# Reading an antibody interface on dUTP diphosphatase

The target is dUTP diphosphatase from Stecheria intestinalis, an enzyme that hydrolyses dUTP to dUMP. The sequence used here may be just one domain of it.

Target sequence: MDGPERFRSHSRRTTRRSLMTKQKGMVNIMKKQNKPACIFKKANRGAKVYLPRRATPESAGYDFFLSRNLTIKAGETATLSTGIIADLAPGYVLMLFPRSSLGIKGLEITNTVGIIDADFKLPIAAFLRNNGNNDIVLKHNDRFMQGIIVPYGIAGNDKPISEKRTGGIGSTGR

Its site combines strands, including I85, D87, A125 and F127, with loops around N44, K121 and R165. The binder is an antibody Fv, numbered sequentially along each chain.

Starting design: VH: EVKLEESGGGLVQPGGSMKLSCAASGFTFSDYLMDWVRQSPEKGLEWVAEILSKSRRYAIHYAESVKGRFTVSRDDSKSSVYLQMNSLRAEDTGIYYCSGMYLSYWGQGTLVTVSA VL: QVVLTQSPGIMSASPGEKVTITCSASSSVLEVYWFQQKPGTSPKLWIYSTSELASGVPARFRGSGSGTSYSLTISRMEAEDAATYYCQQRSNNSVTFGGGTKLEIK

Every structure here is computed, and every verdict on binding comes from a prediction, not a measurement. Each mutant is compared with the baseline, the best design so far.

## 1. Light-chain position 91

Problem: What happens when light-chain CDR-L3 changes from S to Q at position 91?

Solution: Predicted affinity is lower. The original serine packs against the target's G167, while the mutant yields no reliable pose. A longer side chain may not fit so close to the target's backbone. The starting design remains the baseline.

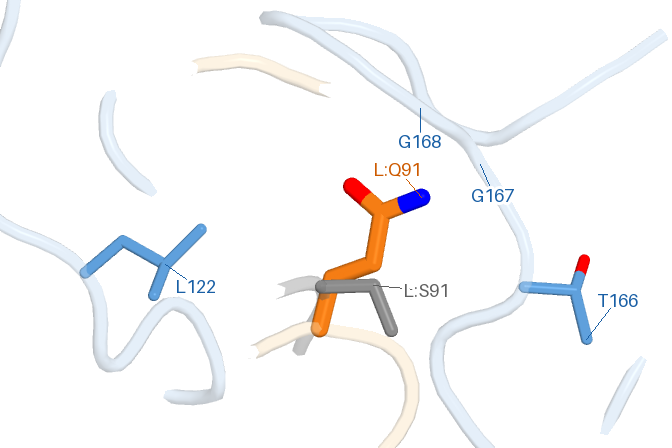
Light-chain S to Q at position 91, with the old side chain gray, the new one orange, and target residues L122 and T166 to G168 blue. In every panel, a dashed line is a polar contact in that particular model; the discussion ignores those that don't recur across predictions.

## 2. Heavy-chain 56 and light-chain 92

Problem: How does heavy-chain R to P at position 56 (CDR-H2) fare alongside light-chain N to V at position 92 (CDR-L3)?

Solution: The pair lowers predicted affinity and is dropped. In the baseline, R56 forms a salt bridge with the target's D87 and hydrogen-bonds to the backbone of A86, A118 and F120. N92 bonds to the target's backbone at D119 and K121. Neither new side chain can make such bonds, but the mutant's pose is uncertain and the blame cannot be divided.

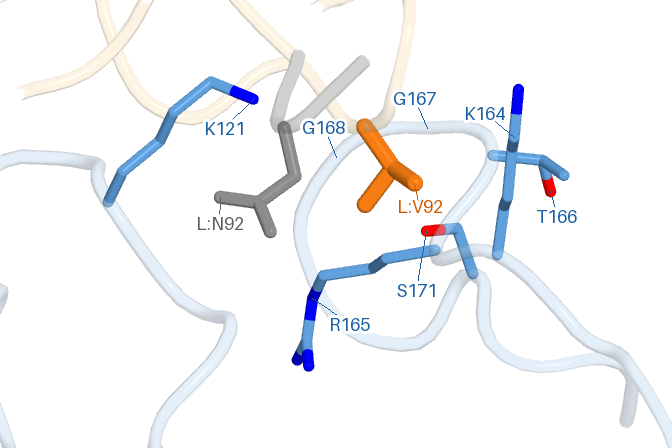
Light-chain N to V at position 92, laid onto the earlier design's pose, near target K121 and R165.

## 3. Light-chain position 30

Problem: What follows from L to S at position 30, in light-chain CDR-L1?

Solution: The mutant has lower predicted affinity, so leucine stays. It rests on the target's hydrophobic A125, F127 and I169. Small, polar serine probably cannot cover that patch, though there is no trustworthy pose to confirm it.

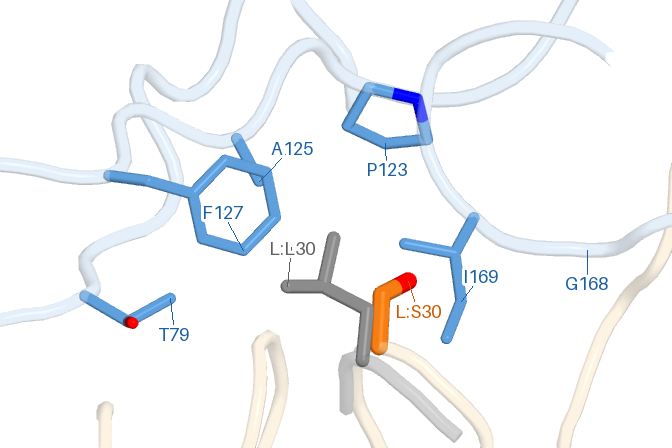
Light-chain L to S at position 30, with target A125, F127 and I169.

## 4. Heavy-chain position 50

Problem: What does E to Y at position 50 do in heavy-chain CDR-H2?

Solution: It lowers predicted affinity, and the baseline stands. E50 packs against the target's K121 and forms a salt bridge with it. The mutant cannot be placed with confidence, but losing that negative charge is a plausible cause.

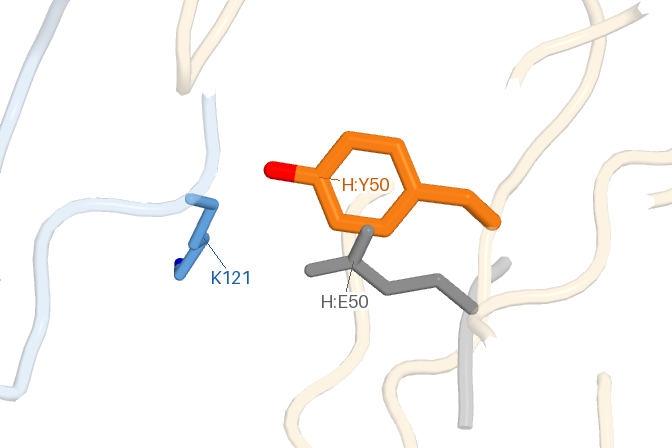
Heavy-chain E to Y at position 50, beside target K121.

## 5. Heavy-chain 53 and light-chain 48

Problem: What comes of heavy-chain S to Y at position 53 (CDR-H2) with light-chain Y to M at position 48 (framework)?

Solution: Predicted affinity is far higher, and this becomes the baseline. S53 only grazes the target's K41 and D87, whereas the longer Y53 packs against D87 and hydrogen-bonds to it. M48 covers the target's N44 and A47, as tyrosine did. Elsewhere, heavy-chain H61 gains a bond to the target's K121, while heavy-chain S55 loses its bond to D87. This mutant alone cannot credit either change.

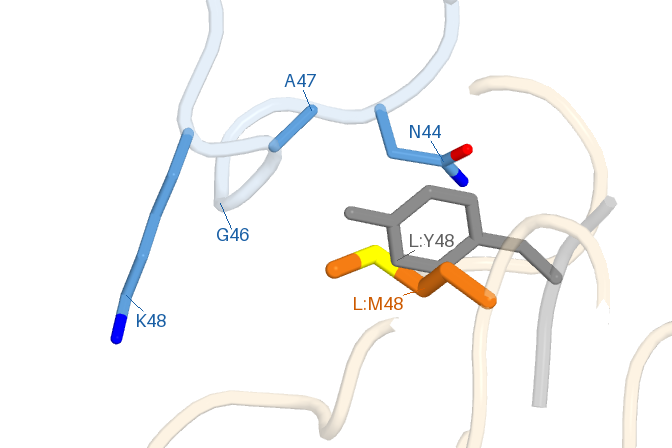
Light-chain Y to M at position 48, with target N44 and A47.

## 6. Light-chain position 92

Problem: How does light-chain N to D at position 92 compare?

Solution: Predicted affinity is about the same, so asparagine stays. Both residues pack against the target's R165 and bond to K121 through their own backbone. Aspartate adds a salt bridge to R165 and touches G167 and G168, but heavy-chain H61 loses its bond to K121. The gains and loss may cancel.

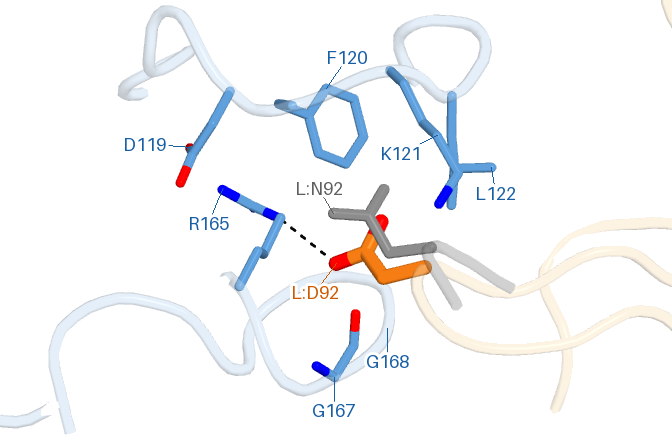
Light-chain N to D at position 92, with target K121, R165, G167 and G168.

## 7. Heavy-chain 32 and light-chain 48

Problem: What if heavy-chain Y to D at position 32 (CDR-H1) joins light-chain M to Y at position 48?

Solution: Predicted affinity hardly moves, and neither change is kept. Y32 packs against the target's K41; D32 scarcely reaches it, though heavy-chain Y53 now does. Position 48 contacts the target's N44 and A47 either way. That hints that Y53 drove mutant 5's gain, although the second change here clouds the comparison.

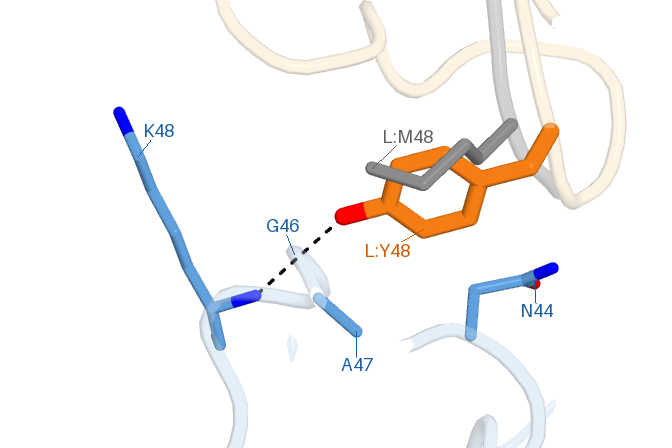
Light-chain M to Y at position 48, with target N44 and A47.

## 8. Heavy-chain position 101

Problem: What is the effect of M to G at position 101, in heavy-chain CDR-H3?

Solution: Predicted affinity is higher, making this the baseline. Methionine's packing against the target's R45 gives way to a hydrogen bond from glycine's backbone to N44. Heavy-chain Y102 also gains a backbone bond to N44, and light-chain Y33 packs against it. Removing bulk seems to let the binder settle around this target loop.

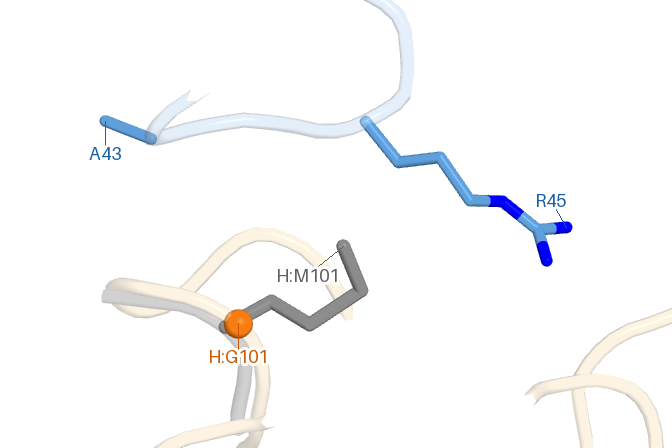
Heavy-chain M to G at position 101, near target A43 and R45.

## 9. Light-chain position 30

Problem: Where does light-chain L to F at position 30 lead?

Solution: To lower predicted affinity, so the baseline holds. Here leucine contacts the target's S81, A125 and I169. Phenylalanine keeps I169 and reaches T79, but loses the other two. Its flat ring appears to suit the patch less well than a branched chain.

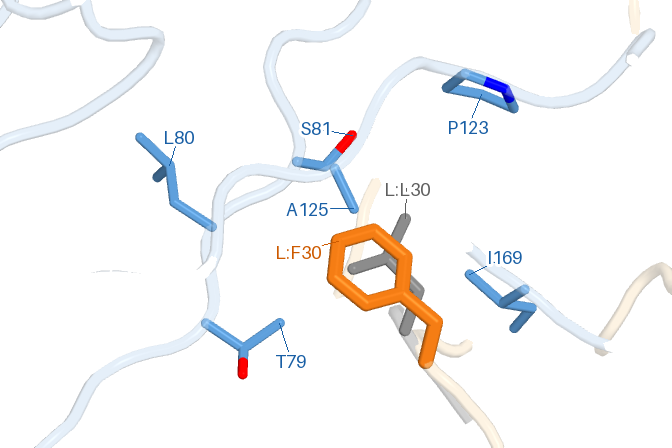
Light-chain L to F at position 30, with target T79, S81, A125 and I169.

## 10. Light-chain position 52

Problem: How does E to I at position 52 play out in light-chain CDR-L2?

Solution: Predicted affinity is essentially unchanged, and glutamate stays. It packs against the target's A47 and K48 and bonds to the K48 backbone, whereas isoleucine touches S67 instead. New bonds elsewhere, including light-chain S51 to the target's R68, may compensate.

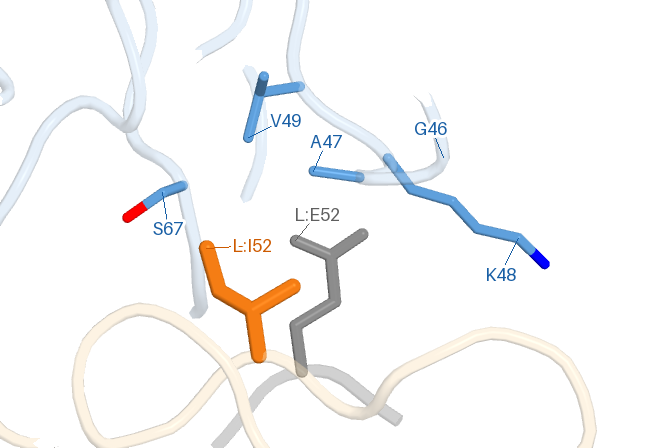
Light-chain E to I at position 52, with target A47, K48 and S67.

## 11. Heavy-chain position 50

Problem: What about heavy-chain E to W at position 50?

Solution: Predicted affinity is far lower, and the change is discarded. The salt bridge to the target's K121 disappears, and tryptophan finds no lasting contact. Heavy-chain R56 also stops packing against K121. Together with mutant 4, this suggests the lysine prefers a compact, acidic partner to an aromatic one.

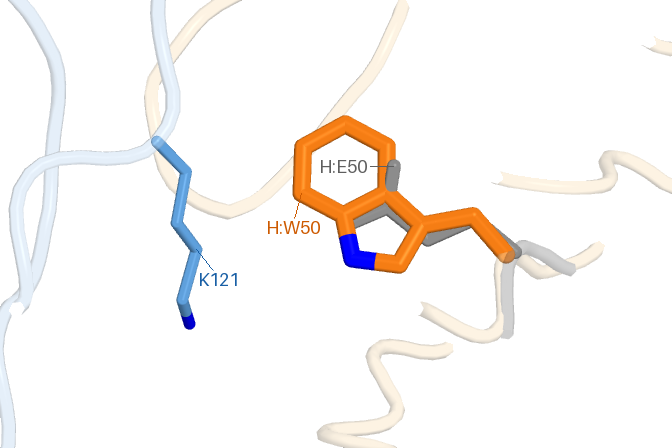
Heavy-chain E to W at position 50, beside target K121.

## 12. Heavy-chain positions 53 and 102

Problem: What results from two heavy-chain changes, Y to W at position 53 and Y to F at position 102?

Solution: Together they give lower predicted affinity, so both tyrosines remain. W53 keeps the contacts with the target's D87 and adds I85. F102 still packs against the target's A43 and I85, but loses tyrosine's bonds to N44 and the K121 backbone. The missing hydroxyl may matter, though neither change is isolated.

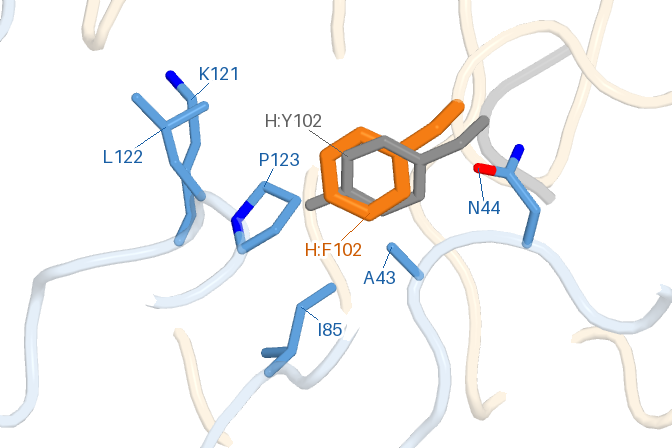
Heavy-chain Y to F at position 102, with target A43, N44, I85 and K121.

## 13. Light-chain position 33

Problem: How does light-chain CDR-L1 respond to Y to N at position 33?

Solution: Predicted affinity comes out lower, and tyrosine is retained. Y33 packs against the target's N44 and hydrogen-bonds to it, while the shorter asparagine makes no stable contact. Heavy-chain G101 and Y102 lose their bonds to N44 too, suggesting that the ring supports the whole network.

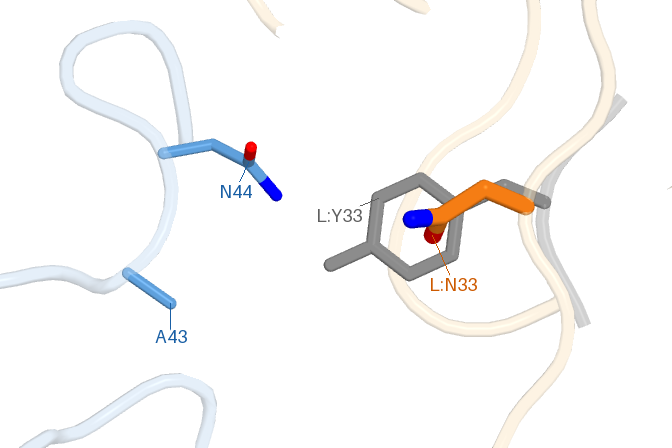
Light-chain Y to N at position 33, near target A43 and N44.

## 14. Heavy-chain positions 101 and 104

Problem: What happens in heavy-chain CDR-H3 with G to A at position 101 and S to N at position 104?

Solution: Predicted affinity stays about level, and the baseline carries on. Positions 101 and 102 lose their backbone bonds to the target's N44, and A101 only brushes A43. N104 keeps serine's bond to N44 and adds packing. The effects may offset, or alanine may simply be small enough.

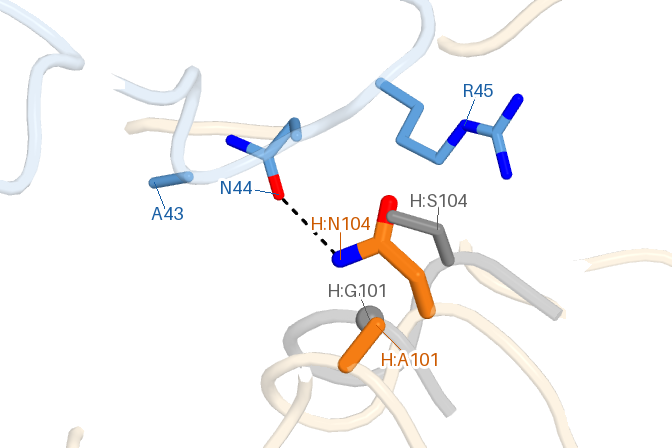
Heavy-chain G to A at position 101 and S to N at position 104, with target A43, N44 and R45.

## 15. Light-chain position 30

Problem: What does light-chain L to I at position 30 bring?

Solution: It brings higher predicted affinity, and the change is kept. Isoleucine retains leucine's contacts with the target's S81, A125 and I169 and adds T79 and F127. Heavy-chain Y102 also gains packing against the target's P123. Since both serine and phenylalanine fall short here, shape appears to matter alongside hydrophobicity.

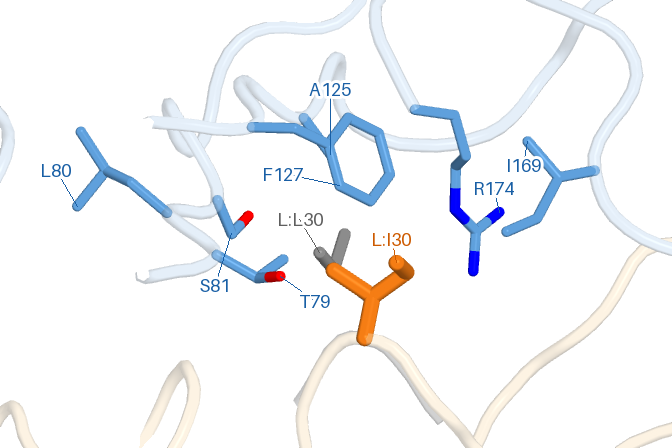
Light-chain L to I at position 30, with target T79, S81, A125, F127 and I169.

## The final design

Mutant 15 is the best overall, with far higher predicted affinity than the start and a confidently modelled interface. It carries heavy-chain Y53 and G101 and light-chain I30 and M48.

Final design: VH: EVKLEESGGGLVQPGGSMKLSCAASGFTFSDYLMDWVRQSPEKGLEWVAEILYKSRRYAIHYAESVKGRFTVSRDDSKSSVYLQMNSLRAEDTGIYYCSGGYLSYWGQGTLVTVSA VL: QVVLTQSPGIMSASPGEKVTITCSASSSVIEVYWFQQKPGTSPKLWIMSTSELASGVPARFRGSGSGTSYSLTISRMEAEDAATYYCQQRSNNSVTFGGGTKLEIK

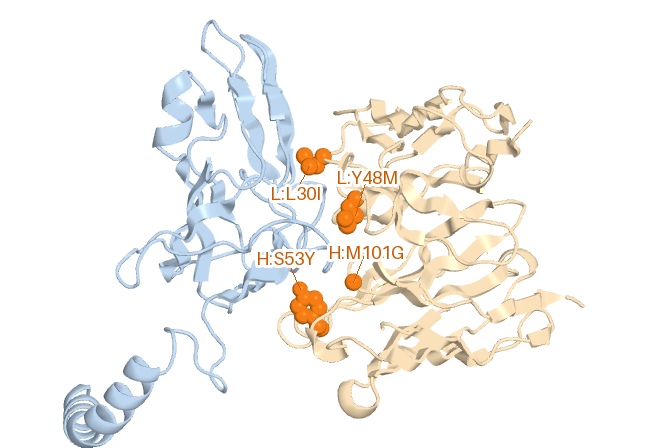
The final complex, with the target pale blue, the binder pale orange, and side chains that differ from the start as orange spheres.

## What this target wants

The predictions favor an acid at heavy-chain 50 for the target's K121, and a medium-sized, branched hydrophobe at light-chain 30 for the A125, F127 and I169 patch. Around the target's N44, they favor a small residue at heavy-chain 101, a hydrogen-bonding one at heavy-chain 104, and tyrosine at light-chain 33.

Heavy-chain Y53 and R56 hold the target's D87, and heavy-chain Y102 covers I85. All three look worth keeping, though they are only tested in paired changes. Light-chain 48, 52 and 92 appear more tolerant.

The predictions argue against aromatics at heavy-chain 50, serine or phenylalanine at light-chain 30, shortening light-chain Y33 to asparagine, and enlarging light-chain S91 to glutamine.